# Antibody variants against a pyrrolo-quinoline quinone repeat protein

The target was a pyrrolo-quinoline quinone repeat domain-containing protein from *Sorangium*.

Target sequence: MSEYRTTAAAPVLVAAFLGQIFGIDPVTGRVLWEHKQDGAGITSTALLITPAAIYAAALSSVTCLRYPTGELLWEVKTATHGRATLVLEGDRLFVAKQGEVECFSITGQHLWHNRFKGKGMGPVALGVPGNVAQADDKD

Starting Fv, with heavy (HC) and light (LC) chains each numbered sequentially: VH: QVQLVQSGAEVKKPGASVKVSCKASGYDFTWSLMHWVRQAPGQGLEWMGWIFPAFNLTNYAQKVQGRVTMTADTSTSTAYMDLRSLRSDDTAVYYCARQEPIKGMSVWGQGTTVTVSS VL: DIVMTQTPLSLSVTPGQPASISCKSSQSLENDLGINFFYWYLQKPGQPPQLLIYEGSKRFSGVPDRFSGSGSGTDFTLKISRVEAEDVGIYYCMQSREDPYTFGQGTKVEIK

All structures and outcomes here were computed by a prediction model rather than measured, and real binding may differ.

## The light-chain loops and the heavy-chain aromatics

The first candidate, LC Tyr39Asn/Asp99Lys, was predicted to improve binding. LC Asp99, in CDR-L3, had made no stable contact, whereas the lysine formed a salt bridge with target Asp91. In CDR-L1, LC Tyr39 had only grazed target Gln109, and the asparagine found no lasting partner. HC Ile102 now packed against that glutamine. The new charge pair was a plausible source of the gain, although neither edit was tested alone. Both were kept in the baseline, the best design so far and the reference for the next candidate.

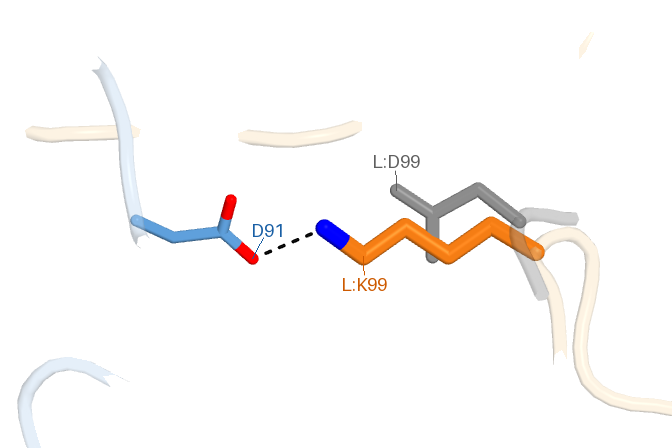
LC Asp99Lys is shown beside target Asp91, with the old side chain in gray, the new one in orange and the target in blue. Throughout, dashed lines are the polar contacts of just the one model drawn; only those that persist from model to model count as bonds in the text.

With HC Asp28Trp/Trp31Asn, in CDR-H1, predicted binding was far weaker. In the baseline, HC Asp28 formed a salt bridge with target Arg66, and HC Trp31 lay against target Ala52, Ala53, Cys64 and Leu73. The candidate could not be placed reliably on the target, so its contacts were unknown. Removing a charge pair while putting a small polar group over a nonpolar patch offered a likely explanation, but the two costs could not be separated.

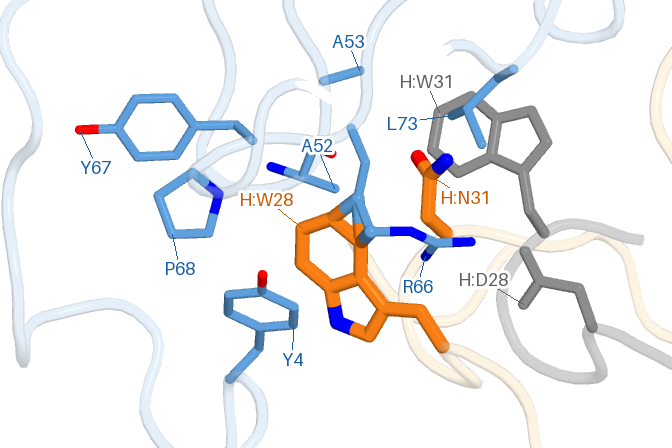
HC Asp28Trp/Trp31Asn is shown near target Ala52, Ala53, Arg66 and Leu73.

HC Phe55Trp, in CDR-H2, was predicted to impair binding severely. The phenylalanine had rested on target Ala52, Ala53 and Ile106, and with tryptophan the model gave no trustworthy arrangement of the complex. Since both residues are aromatic, the result suggested that the site could not accommodate the larger double ring.

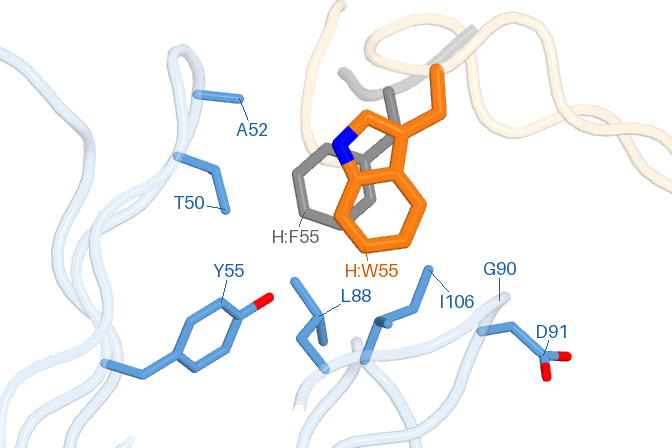
HC Phe55Trp is shown among target Thr50, Ala52, Tyr55 and Ile106.

For HC Trp31Phe/Ile102Gly, predicted binding was stronger. HC Phe31 kept the tryptophan's contacts with target Ala52, Ala53 and Leu73, and touched Arg66 in place of Cys64. In CDR-H3, the glycine gave up most of the isoleucine's packing against target Gln109, while elsewhere HC Phe55 gained contact with target Tyr55. A smaller ring may have let the neighboring loops settle more closely, though glycine's flexibility could also have contributed. The pair entered the baseline together.

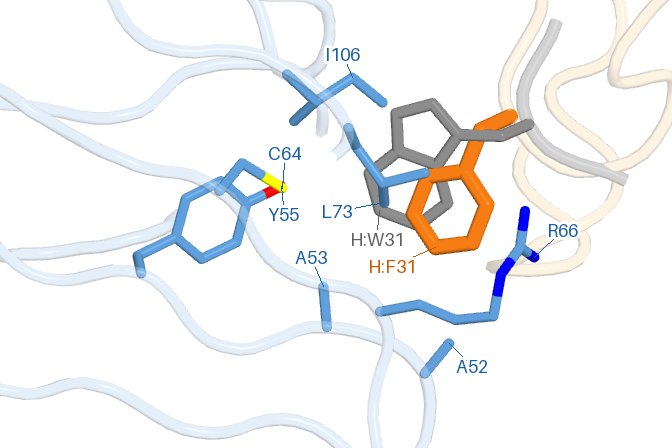
HC Trp31Phe is shown with target Ala52, Ala53, Cys64, Arg66 and Leu73.

The candidate HC Phe31Met/Phe55Leu had much weaker predicted binding. The two rings had shared target Ala52 and Ala53, with HC Phe31 extending to target Arg66 and Leu73 and HC Phe55 to target Tyr55 and Ile106. No dependable model of the new complex emerged. Both replacements were still nonpolar, which suggested that hydrophobicity alone did not satisfy this surface.

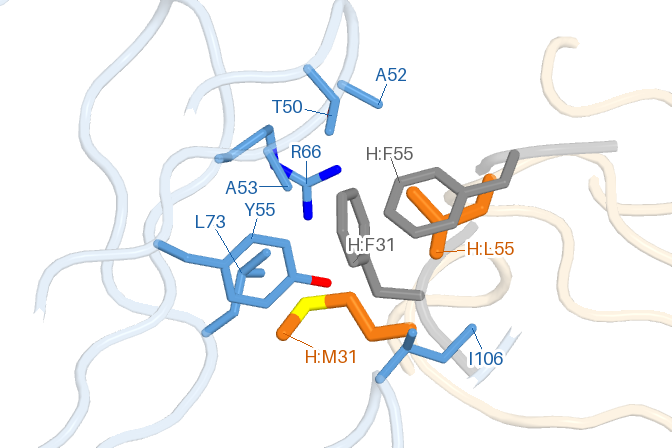
HC Phe31Met/Phe55Leu is laid onto the baseline's pose, near target Ala52, Ala53, Tyr55, Leu73 and Ile106.

## The heavy-chain loops around target Ala52 and Ile106

HC Leu33Phe, in CDR-H1, was predicted to improve binding. The leucine had made no consistent contact with the target, but the phenylalanine packed against target Asp91, Ile106 and Thr107. Nearby, HC Phe31 also gained contact with target Thr107. The longer, flatter side chain probably filled space that leucine had left open, and the edit was carried forward.

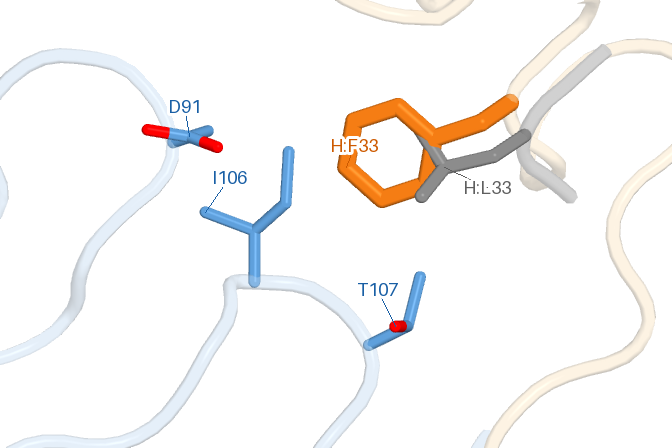
HC Leu33Phe is shown facing target Asp91, Ile106 and Thr107.

At the same position, HC Phe33Ala weakened predicted binding. The ring's contacts with target Asp91, Ile106 and Thr107 disappeared, and alanine supplied nothing stable in their place. Its methyl group was presumably too short to span the gap, consistent with the earlier behavior of leucine.

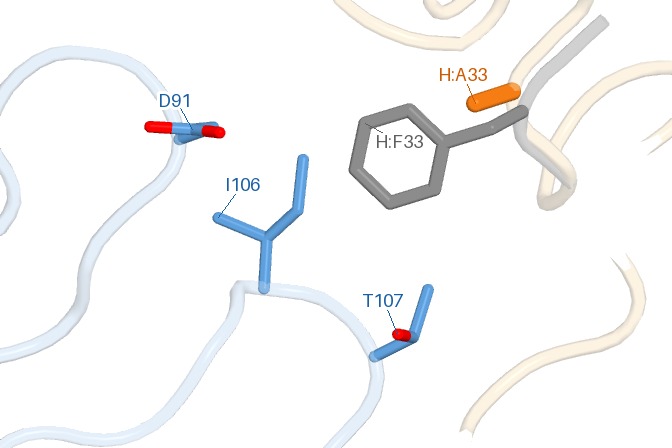
HC Phe33Ala is shown opposite target Asp91, Ile106 and Thr107.

HC Ala54Phe, in CDR-H2, was predicted to impair binding. The alanine had only brushed target Ala52, while the new ring lay against target Ala52, Ala53, Arg66 and Leu73. However, HC Thr30 lost its hydrogen bond to target Arg66, and HC Phe31 left target Ala53 and Cys64 while picking up Trp74. The added ring appeared to compete for a surface that CDR-H1 already occupied. A residue's new contacts have to be weighed against what its neighbors lose.

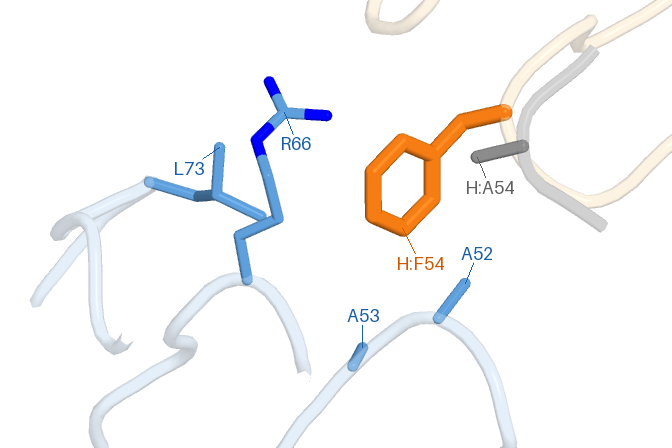
HC Ala54Phe is shown with target Ala52, Ala53, Arg66 and Leu73.

With HC Phe55Ile, predicted binding was weaker than the baseline's. Packing against target Ala52, Ala53, Tyr55 and Ile106 dwindled to glancing contact with Ala52 and Ile106. Together with the tryptophan result, this pointed to a narrow preference for size and shape: the branched side chain seemed to reach too little of a site where the double ring was too bulky.

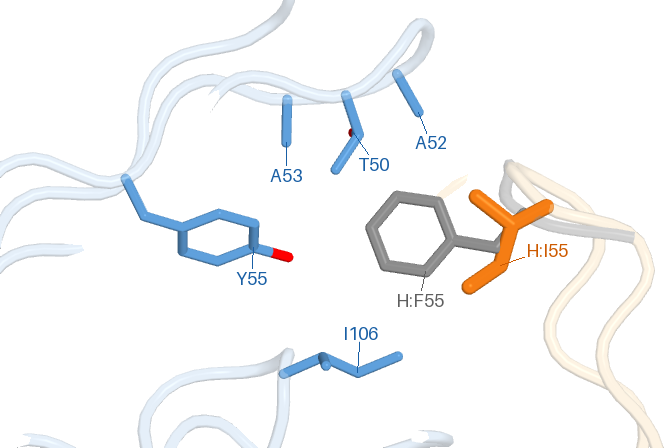
HC Phe55Ile is shown among target Ala52, Ala53, Tyr55 and Ile106.

The edit HC Phe33Lys was predicted to impair binding. Lysine lay against target Asp91 and formed a salt bridge with it, but did not retain the ring's contacts with target Ile106 and Thr107. Elsewhere, LC Leu33 gained contact with target Trp112. The charge pair apparently failed to repay the lost packing, perhaps because burying a charge is costly and LC Lys99 already paired with the same aspartate.

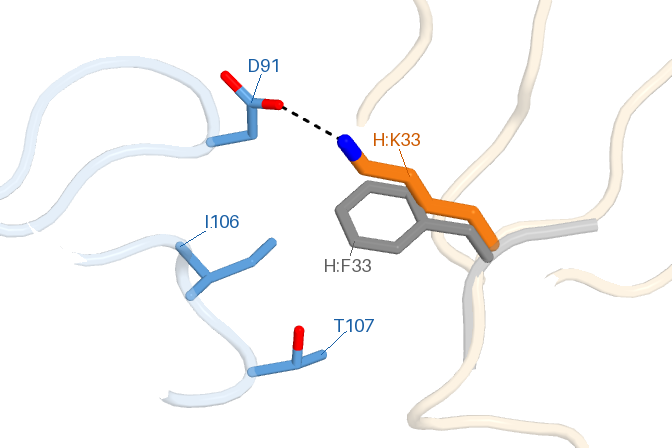
HC Phe33Lys is shown beside target Asp91, Ile106 and Thr107.

## The target's Arg66 patch and His110 segment

HC Asp28Asn gave weaker predicted binding. The salt bridge to target Arg66 became a hydrogen bond, and HC Phe31 shifted, exchanging target Cys64 and Thr107 for Ala52 and Arg66. Because asparagine is close to aspartate in shape but neutral, the comparison suggested that the negative charge itself mattered.

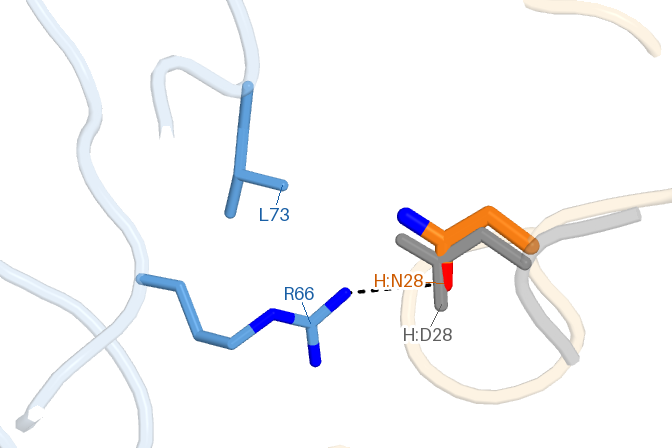
HC Asp28Asn is shown with target Arg66 and Leu73.

LC Leu33Ser, in CDR-L1, left predicted binding about the same. Leucine had packed against target His110, and serine formed a hydrogen bond with it instead. Histidine offers both a flat face and polar nitrogens, so one interaction may have compensated for the other. The baseline kept its leucine.

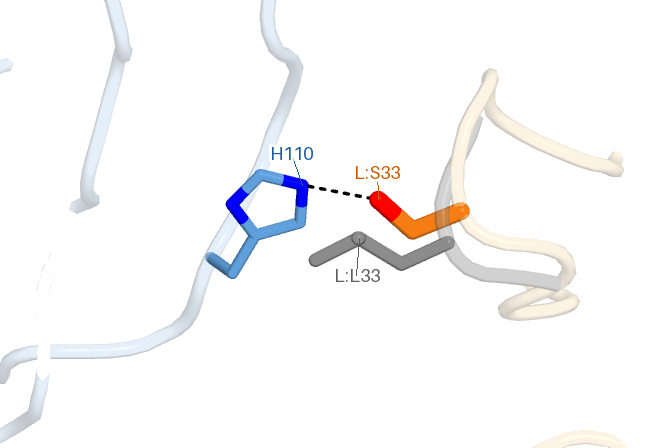
LC Leu33Ser is shown next to target His110.

HC Phe31Val was predicted to impair binding greatly. The ring had spanned target Ala53, Cys64, Leu73 and Thr107, of which valine reached only Leu73. HC Asp28 also came close to the similarly charged target Glu71. The short side chain probably left much of the patch uncovered, and repulsion may have added to the cost.

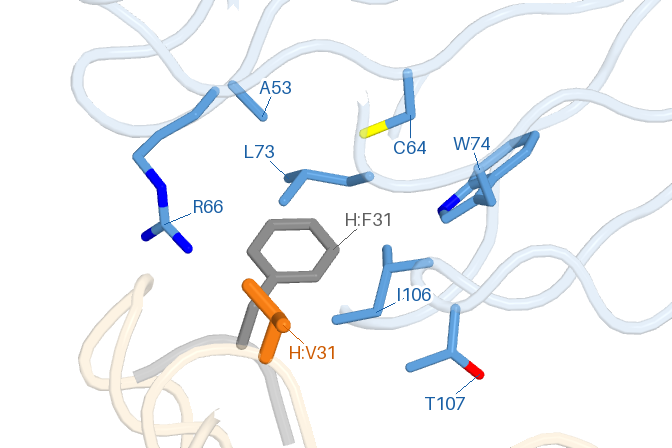
HC Phe31Val is shown among target Ala53, Cys64, Leu73 and Thr107.

For HC Asp28Tyr/Phe55Ser, predicted binding was far weaker. The tyrosine hydrogen-bonded to target Arg66 and packed against it and Leu73, but the salt bridge was gone, as was the hydrogen bond from HC Thr30. The serine held none of the ring's contacts with target Ala52, Ala53, Tyr55 and Ile106. Single edits had shown both positions to be sensitive, so both losses may have contributed.

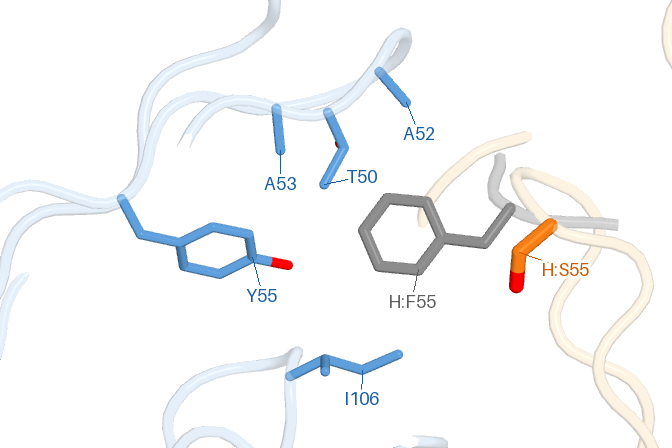
HC Phe55Ser is shown near target Ala52, Ala53, Tyr55 and Ile106.

The candidate LC Asp32Met/Arg97Met was predicted to impair binding. LC Asp32, in CDR-L1, had packed against target Trp112 and His113 and hydrogen-bonded to the His113 backbone, whereas its replacement merely skimmed target His113 and Asn114. LC Arg97, in CDR-L3, had bonded to the backbone of target Leu111, and methionine there made only faint contact with target Arg92. This strand's backbone seemed to favor polar partners, though neither edit was isolated.

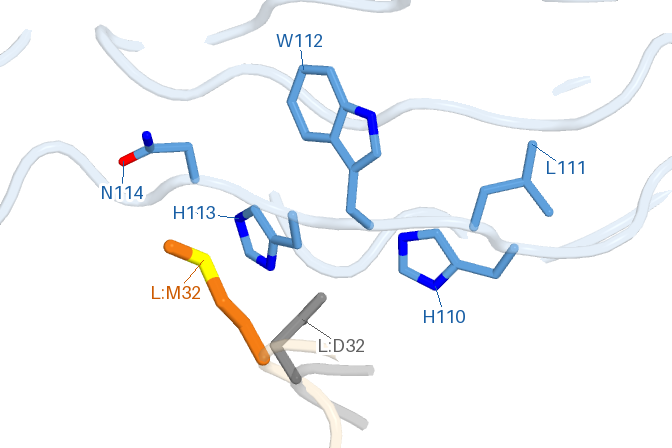
LC Asp32Met is shown alongside target Trp112, His113 and Asn114.

On its own, HC Phe31Met made predicted binding weaker. Like valine, methionine kept target Leu73 but lost Ala53, Cys64 and Thr107. The penalty was smaller than valine's, a difference that their own contacts did not explain. Neither aliphatic side chain appeared to cover the patch as an aromatic ring did.

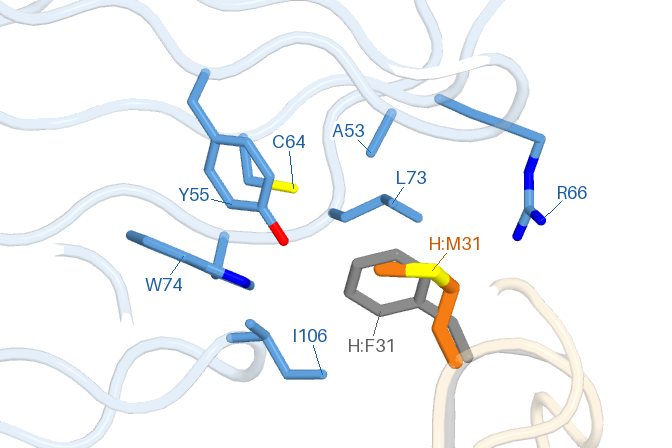
HC Phe31Met is shown with target Ala53, Cys64, Arg66 and Leu73.

## The whole interface

The best design combined HC Trp31Phe/Leu33Phe/Ile102Gly with LC Tyr39Asn/Asp99Lys, and its predicted binding was far stronger than that of the starting Fv.

Final sequence: VH: QVQLVQSGAEVKKPGASVKVSCKASGYDFTFSFMHWVRQAPGQGLEWMGWIFPAFNLTNYAQKVQGRVTMTADTSTSTAYMDLRSLRSDDTAVYYCARQEPGKGMSVWGQGTTVTVSS VL: DIVMTQTPLSLSVTPGQPASISCKSSQSLENDLGINFFNWYLQKPGQPPQLLIYEGSKRFSGVPDRFSGSGSGTDFTLKISRVEAEDVGIYYCMQSREKPYTFGQGTKVEIK

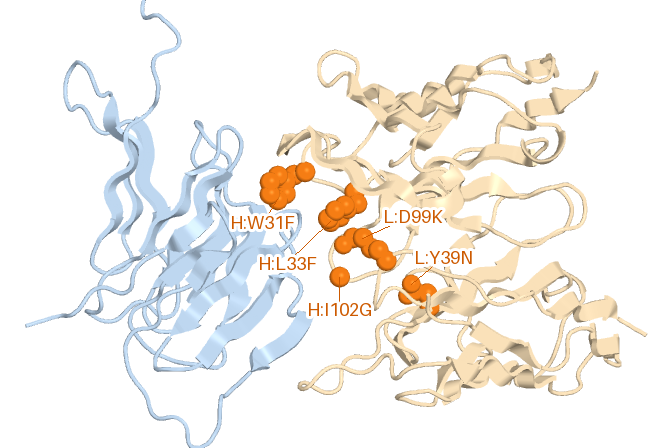
The final complex is shown with the target in pale blue, the binder in pale orange and the side chains that differ from the start as orange spheres.

The predictions favored an aromatic core with phenylalanine at three positions: HC 31 over target Ala53, Cys64 and Leu73, HC 33 against target Asp91, Ile106 and Thr107, and HC 55 on target Ala52, Ala53, Tyr55 and Ile106. HC Trp50, Phe52, Leu57 and Pro101 added packing but were never varied.

Around that core, the favored partners were polar. HC Asp28 and Thr30 engaged target Arg66, and LC Lys99 paired with target Asp91 despite lying near target Arg92. LC Asn31, Asp32 and Arg97 hydrogen-bonded to the target backbone between His110 and His113, while LC 33 accepted either leucine or serine.

The predictions argued against replacing the core rings with aliphatic or polar side chains, adding bulk at HC 54 or 55, neutralizing HC 28, or removing the polar groups at LC 32 and 97 together. They favored rings sized to the available space, bordered by complementary charges and hydrogen bonds.